Designing a minibinder against a halobacterial PadR-like regulator

How does a small protein grip a surface where greasy side chains, charges and exposed backbone lie side by side? Covering the greasy parts is favorable, but each polar group that loses its water needs a new partner. That is the problem posed by this site, made of helices and loops, on a PadR-like family transcriptional regulator from Halobacteria.

The target sequence: MVNEDWQNSATDPVLRLLYEAGIAVSPGAITLNLQYQLERPPSRSTVTRAIEGLSDQGLITKMDPEKPYYTLTEEGEEYAEKNISV

The starting binder, 74 residues long: MALSERELFERAEAALSEAADEFVERRERAGEPPPDVRRPLRYDPEFGAALEDVIDKNPDVRRFKGRFRRLLRR

Computed backbone of the complex, before any changes:
């Protein structure tokens, strides 16, 4: 369910996946995990746009700016806890 | 330019993430299902072992071993 222009169908799945992961994860690993875990997975391009939107909102970030591994910021963790139940 | 504990932890996590990404890529090349990145130590013993190997052998990662094992064991 998308409510904002920075969101798409992958925003919630990506945020939930990163909230549960114990390490920062690459866009490729995110996509493959969602494709395996969901009955109707988002495309790679939809995941990429979700990552860009989440990053622009300050909800996820790269751990190392030179490496493509994303994790939740403190704000992102709070957002996930408030906006993504169960 | 001394690195803060946060920056040291972030670099350590990046090393774990790189190892995880290489493992995911190896499985993809083999036509196998990806490991579940949400639960590295719980449901995929081979994936968990690869990450624990990095934790035990890389001094920069090892300094945060307790934190990483708690995070990965969720």
């Amino acid at each position: 369910m998308v409510n904002e222009d920075w969101q798409n169908s992958a925003t919630d799945p990506v945020l939930r996946l990163l909230y549960e992961a114990g390490i920062a994860v690459s866009p490729g690993a995110i996509t493959l995990n969602l494709q395996y875990q969901l009955e109707r997975p988002p495309s790679r391009s939809t995941v990429t746009r979700a990552i860009e939107g989440l990053s622009d909102q300050g909800l996820i970030t790269k751990m190392d700016p030179e490496k493509p591994y994303y994790t939740l910021t403190e704000e992102g963790e709070e957002y996930a806890e408030k906006n993504i139940s169960v | 330019m001394a690195l803060s504990e946060r920056e040291l932890f972030e670099r350590a996590e990046a090393a774990l993430s790189e190892a995880a990404d290489e493992f995911v890529e190896r499985r993809e090349r083999a036509g196998e299902p990806p490991p579940d990145v949400r639960r590295p130590l719980r449901y995929d013993p081979e994936f968990g072992a690869a990450l624990e190997d990095v934790i035990d052998k890389n001094p920069d990662v090892r300094r945060f071993k307790g934190r990483f094992r708690r995070l990965l064991r969720r």

Every structure and outcome here is computed rather than measured, with effects judged at the predicted interface. Each trial is compared with the working design, meaning the best one so far.

1. Q: Suppose E13T enters the binder's first helix. What happens to binding? A: Probably little change, by the prediction. Binder E13 rests against target I23 and M63 and hydrogen-bonds to the backbone of target A24. Threonine keeps only M63, while binder L72 picks up I23, perhaps in compensation. We stay with the starting design.

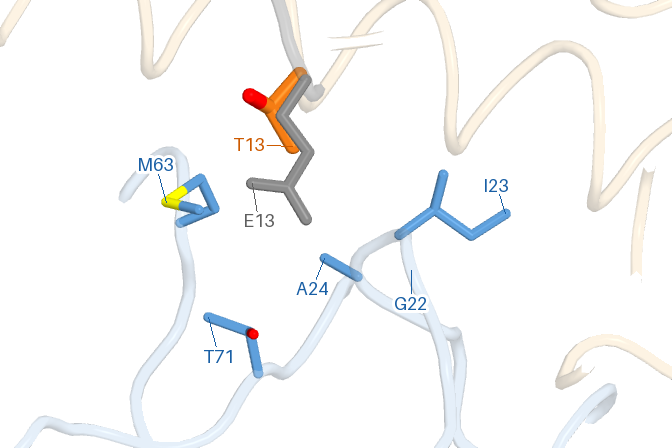
E13T near target G22, I23, A24, M63 and T71, with the old side chain gray, the new one orange and the target's residues blue. The close-ups each come from a single predicted structure, whose polar contacts are dashed; the discussion ignores those that don't recur across predictions.

2. Q: Does the E10M, D36Y, R39Y variant bind more tightly than the working design? A: No, less tightly, in the model. Methionine turns a glancing contact between the first helix and target M63 into real packing. But the loop tyrosines only graze target N33, Q37 and E20, as their predecessors do, and binder V37 leaves target V25. We cannot single out a culprit, and none is kept.

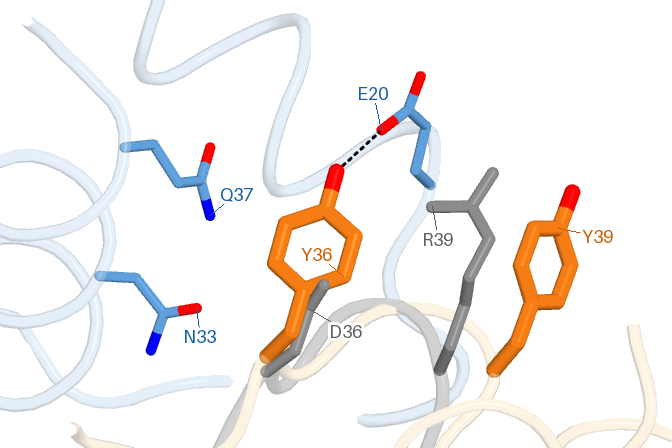
D36Y and R39Y with target E20, N33 and Q37.

3. Q: True or false: with E13N, P34V and D36G, the binder no longer binds as well as the working design. A: True; it is predicted to bind far less well. No reliable bound arrangement emerges, so we have no new contacts to inspect. Binder P34 normally lies against target L32 and Y36. Removing a proline and adding a glycine may loosen that loop, but the three effects cannot be separated.

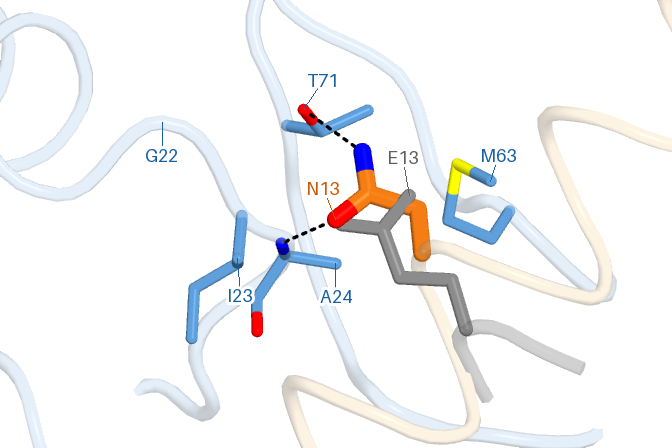
E13N with target G22, I23, A24, M63 and T71.

4. Q: Tighter or looser binding after S17E, E28F and L71N? A: Far looser, as computed, and the binder cannot be placed with confidence. In the working design, S17 hydrogen-bonds to the backbone of target A24 and touches target Y69, while binder E28 and L71 meet target L32 and G22, respectively. A long, charged glutamate may not fit serine's place, though any of the three could be responsible.

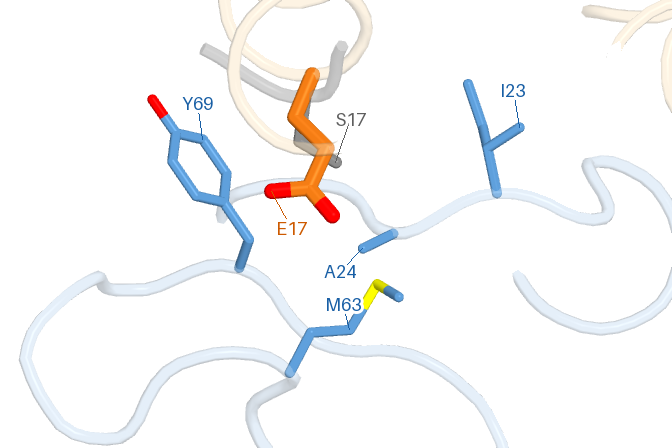
S17E with target I23, A24, M63 and Y69.

5. Q: Does A14L help or hurt? A: It helps predicted binding greatly. From the binder's first helix, alanine scarcely reaches target Y69, whereas leucine settles against both M63 and Y69. Burying these greasy surfaces is the likely benefit. Elsewhere, binder F68 gains target I23 and binder E13 hydrogen-bonds to target T71, although binder R38 loses its salt bridge to target E20. A14L joins the working design.

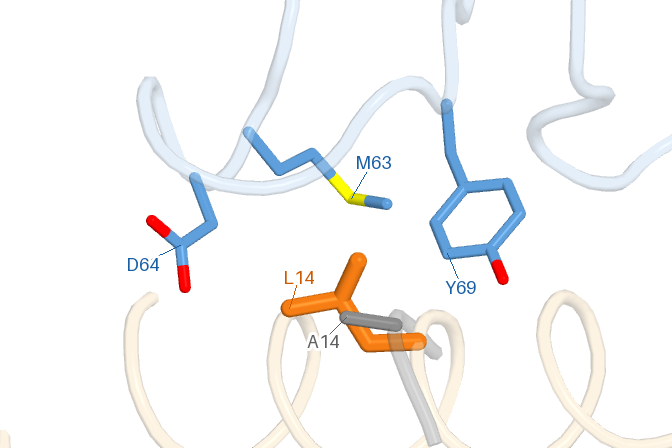
A14L with target M63, D64 and Y69.

6. Q: Does F68W improve complementarity with the target? A: No, modelled binding worsens. Either ring at this loop position lies against target I23. With tryptophan, however, binder L16 loses I23 and binder E13 loses its bond to the target A24 backbone. The larger ring seems to disturb its neighbors, at a cost that contacts gained elsewhere do not repay.

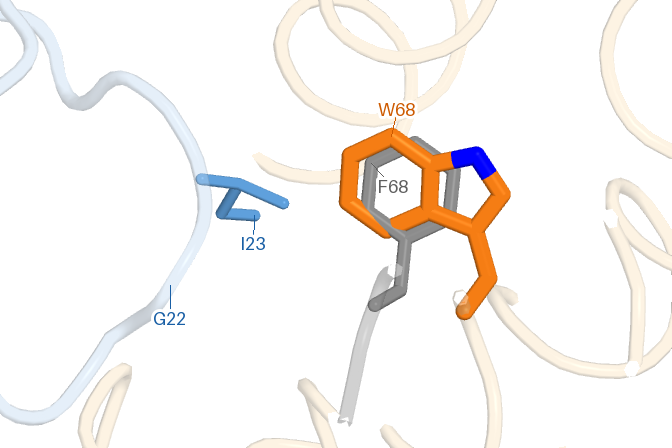
F68W beside target G22 and I23.

7. Q: Suppose we introduce L16M, E18D and L71I. What happens to binding? A: It is expected to weaken. Binder D18 keeps the salt bridge to target K67 and adds a hydrogen bond to target Y69. But M16 lets go of target I23, I71 trades it for target G22, and binder E13 loses both I23 and its backbone bond. Uncovering I23 is a plausible cost of the combination.

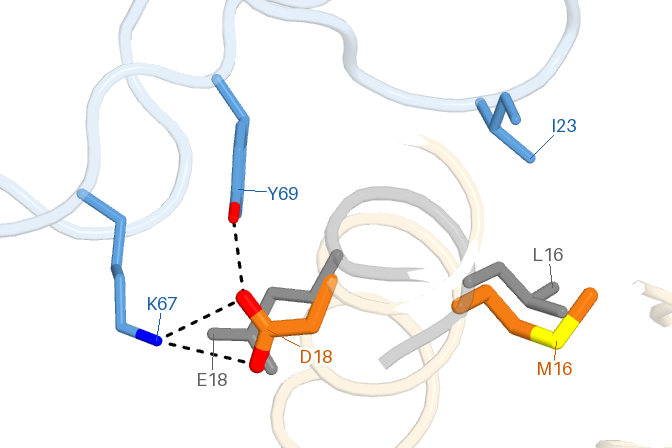
E18D and L16M with target I23, K67 and Y69.

8. Q: Does the E13Y variant bind more tightly than the working design? A: No, less tightly, by the prediction. Tyrosine keeps the hydrogen bonds to target A24 and T71 and adds packing against target G22 and A24, so its own contacts do not explain the result. Accommodating the ring may cost something elsewhere: binder S17 leaves target Y69, and hydrogen bonds to target Q37 disappear.

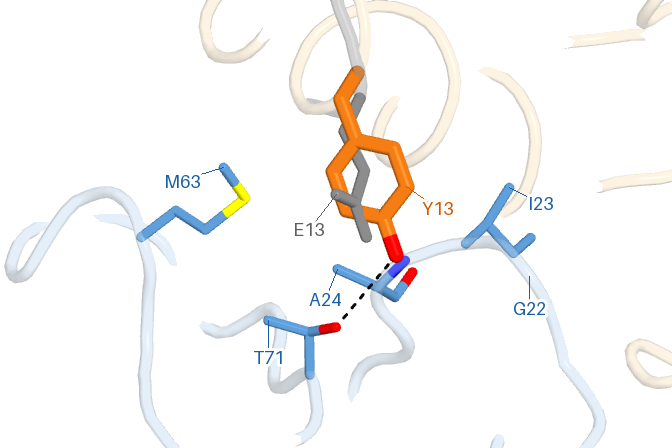
E13Y among target G22, I23, A24, M63 and T71.

9. Q: True or false: with E13M, the binder no longer binds as well as the working design. A: True, its computed binding is weaker. Methionine covers target G22, I23 and M63 but cannot replace glutamate's hydrogen bonds to A24 and T71. Since threonine does without such bonds harmlessly in the starting design, other losses may matter more, including binder S17 leaving target Y69 and binder F68 leaving target I23.

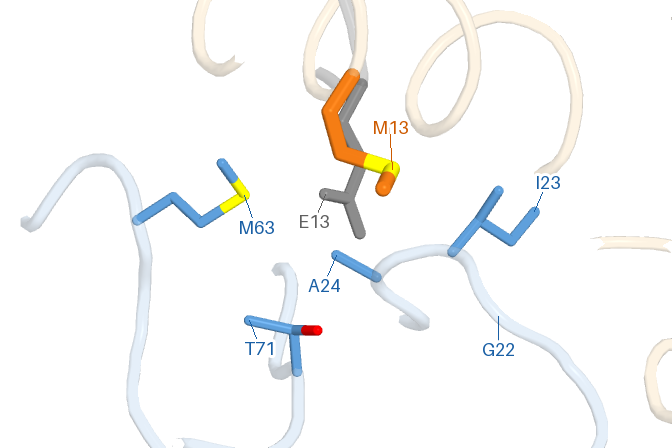
E13M among target G22, I23, A24, M63 and T71.

10. Q: Tighter or looser after E13F, V24L and R73M? A: Much looser, in the model. Binder F13 spreads across the target without hydrogen bonding, and its neighbor L14 loses target M63. Binder L24 gains a firmer contact with target A29, while M73 gives up arginine's salt bridge to target E20. Bulk at position 13 is again a suspect, but it is not isolated here.

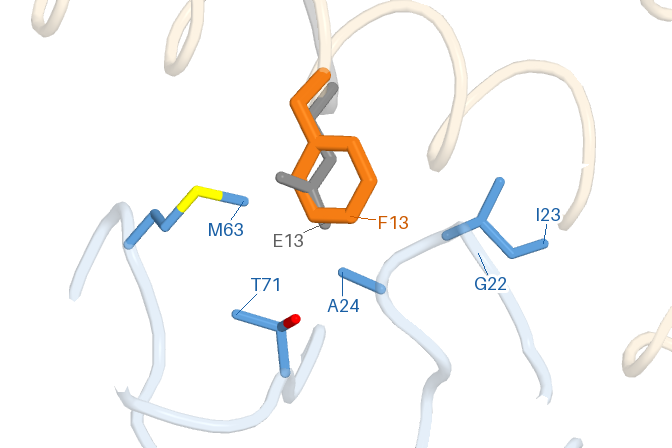
E13F among target G22, I23, A24, M63 and T71.

11. Q: Does D21L help or hurt? A: It hurts predicted binding badly, leaving no trustworthy model of the complex. Binder D21, on the first helix, hydrogen-bonds to target S26 and leans on target Y69. Leucine branches much as aspartate does but cannot accept a hydrogen bond, which suggests that this spot needs a polar partner.

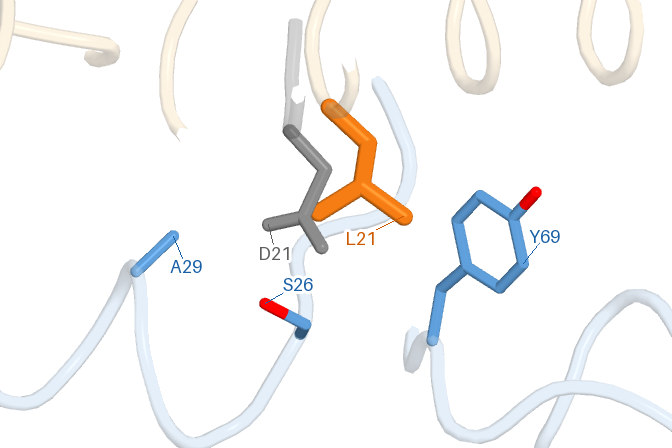
D21L with target S26, A29 and Y69.

12. Q: Does R70W improve complementarity at the interface? A: No, computed binding worsens sharply. Binder R70, in a loop, lies along target Y19, hydrogen-bonds to its backbone and forms a salt bridge with target E77. Tryptophan abandons all this for target G22 and I23, while binder E13 loses its hydrogen bonds and binder L14 loses target M63. Greasy contact appears a poor substitute for arginine's reach and charge.

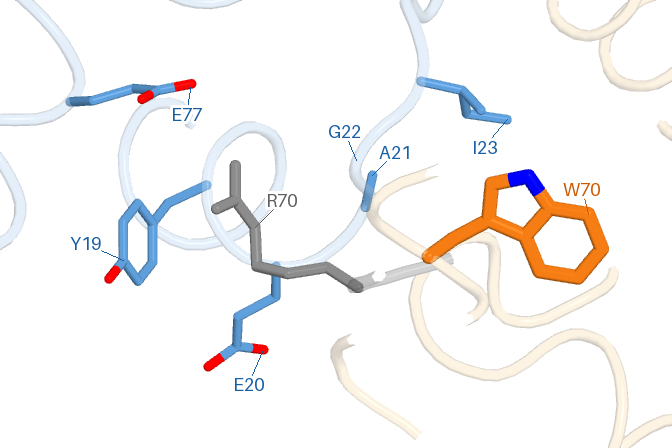
R70W with target Y19, E20, A21, G22, I23 and E77.

13. Q: Suppose F68Y is introduced. What happens to binding? A: It is predicted to weaken greatly. Tyrosine adds only a hydroxyl, yet the ring loses target I23 and finds no lasting replacement. Binder L16 also leaves I23, as it does with F68W. Perhaps the hydroxyl is too bulky or too costly to bury here. The working design keeps phenylalanine.

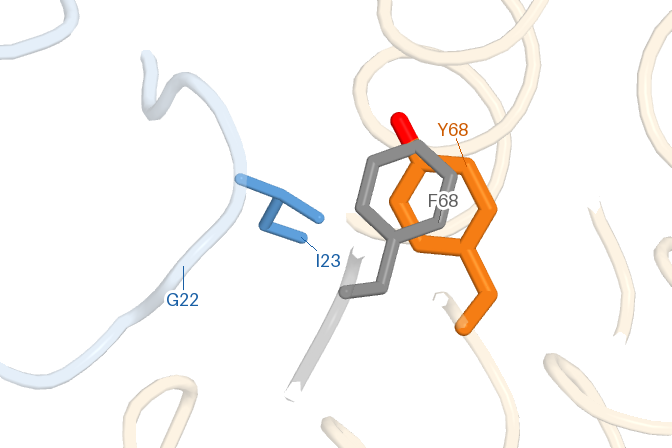
F68Y beside target G22 and I23.

14. Q: Does the E13N, V37L, D60E variant bind more tightly than the working design? A: Yes, more tightly, as modelled. Binder N13 keeps target I23, M63 and the A24 backbone bond, dropping T71. Binder L37 holds target N33 as valine does but loses target L17 and A21. Position 60, in the binder's third helix, has no stable contact before or after. These contacts do not explain the gain, and all three mutations go forward together. Evidently E13N, also present in trial 3, is acceptable in this setting.

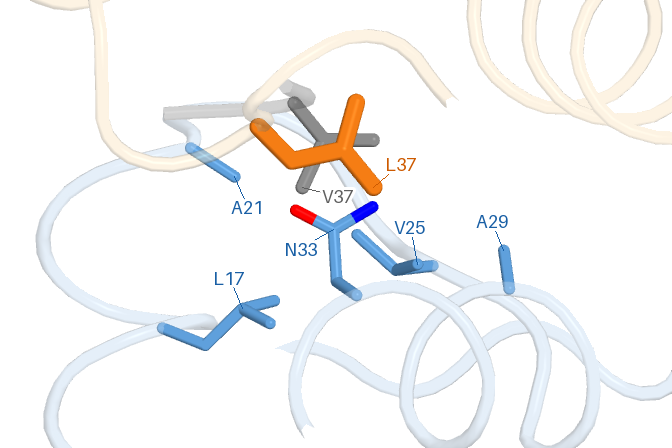
V37L with target L17, A21, V25, A29 and N33.

15. Q: True or false: with Y43N, the binder no longer binds as well as the working design. A: False; it is now predicted to bind better. Neither residue at this loop position makes lasting contact with the target, and binder R73 loses its salt bridge to target E20. The contacts offer no explanation, and an effect on the loop's shape is only a guess. Y43N is carried forward.

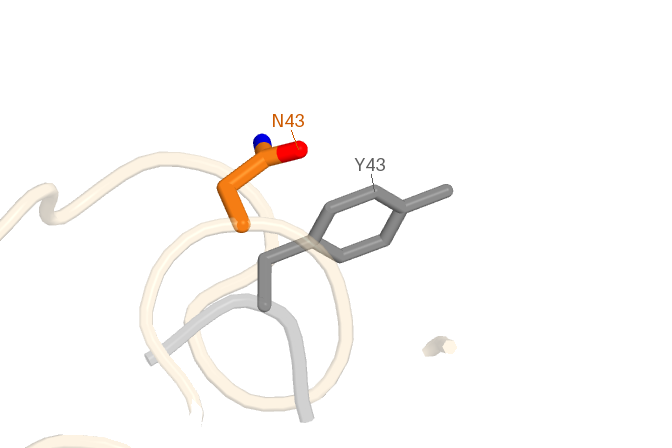
Y43N, with no target residue near enough to draw.

16. Q: Tighter or looser after L16W, S17V and R38Q? A: Far looser, by the prediction. Binder W16 only brushes target I23, where leucine sits firmly. V17 adds packing but lacks serine's hydroxyl for the target A24 backbone, and binder N13 loses its bond there too. Binder Q38 gains target L17 and a hydrogen bond to target Q37. Leaving A24 without its partners may outweigh those gains, though blame cannot be divided.

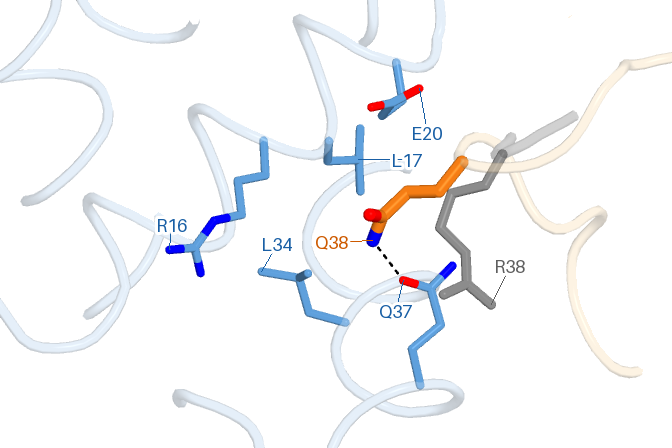
R38Q with target R16, L17, E20, L34 and Q37.

17. Q: Does P34L help or hurt? A: It hurts modelled binding. Leucine meets target L32 and Y36 just as proline does, so the contacts give no reason. Proline's ring restricts the backbone and may hold this binder loop ready to bind, an inference that also fits the combination containing P34V.

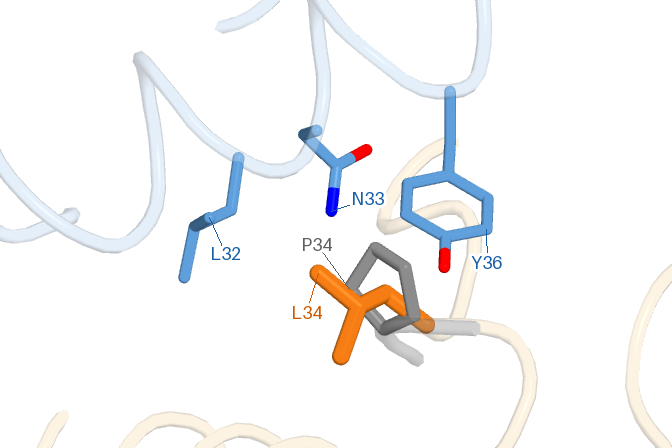
P34L with target L32, N33 and Y36.

18. Q: Does A20F improve complementarity with the target? A: No, predicted binding becomes much worse. Alanine, on the first helix, hardly reaches target I23, while phenylalanine touches target I23, V25 and A29. More contact alone cannot explain a loss. The ring may be wedged into too little room, so an alanine near the target need not mark a cavity worth filling.

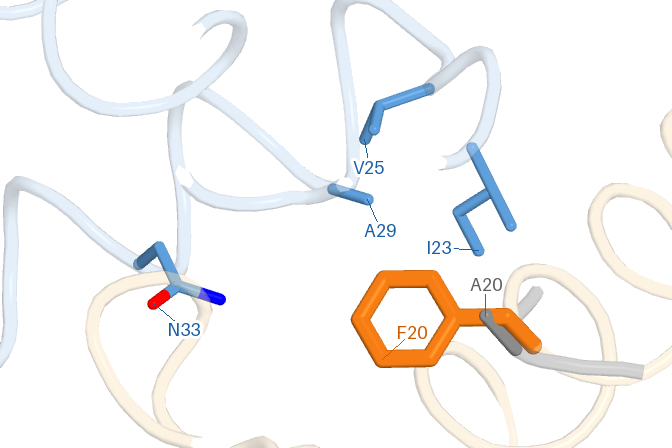
A20F with target I23, V25, A29 and N33.

19. Q: Suppose L16W is introduced alone. What happens to binding? A: It is expected to weaken greatly. Tryptophan still touches target I23, but binder F68 loses that residue, and binder N13 and R70 lose their bonds to the backbone of target A24 and Y19, respectively. The large ring probably crowds this region, and may account for some of the loss in trial 16.

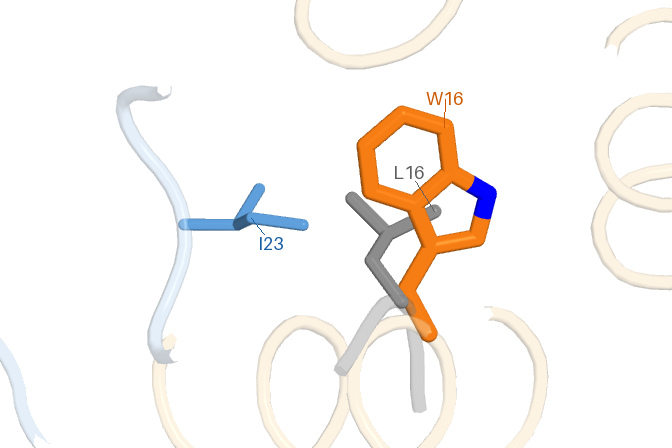
L16W beside target I23.

The best design overall comes from trial 15 and carries E13N, A14L, V37L, Y43N and D60E. It is predicted to bind far better than the start, with a confidently modelled interface.

Its sequence: MALSERELFERANLALSEAADEFVERRERAGEPPPDLRRPLRNDPEFGAALEDVIDKNPEVRRFKGRFRRLLRR

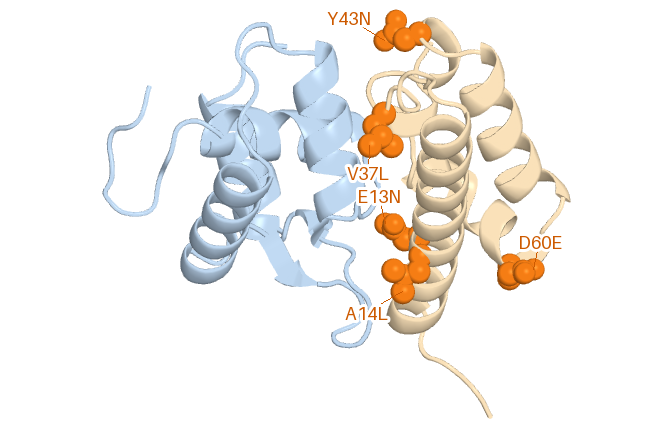
The final complex, with the target pale blue, the binder pale orange and the side chains that differ from the start as orange spheres.

What, then, does this target want? Along the binder's first helix, the predictions favor a hydrophobic leucine at 14 against target M63 and Y69. Around it they favor polar partners: binder N13 and S17 for the target A24 backbone, binder E18 for target K67, and binder D21 for target S26 and Y69. Target I23 is best covered by closely fitting greasy residues, here binder L16, F68 and L71. In the binder's loops, the predictions favor proline at 34 against target L32 and Y36, backbone bonds from 35 and 37 to target N33, and arginine at 70 for target Y19 and E77.

They disfavor large rings at binder positions 16 and 20, aromatic or long greasy residues at 13, tyrosine or tryptophan at 68, and hydrophobic replacements for D21 or R70. Added bulk seems to pay only where there is room for it and the surrounding hydrogen bonds survive.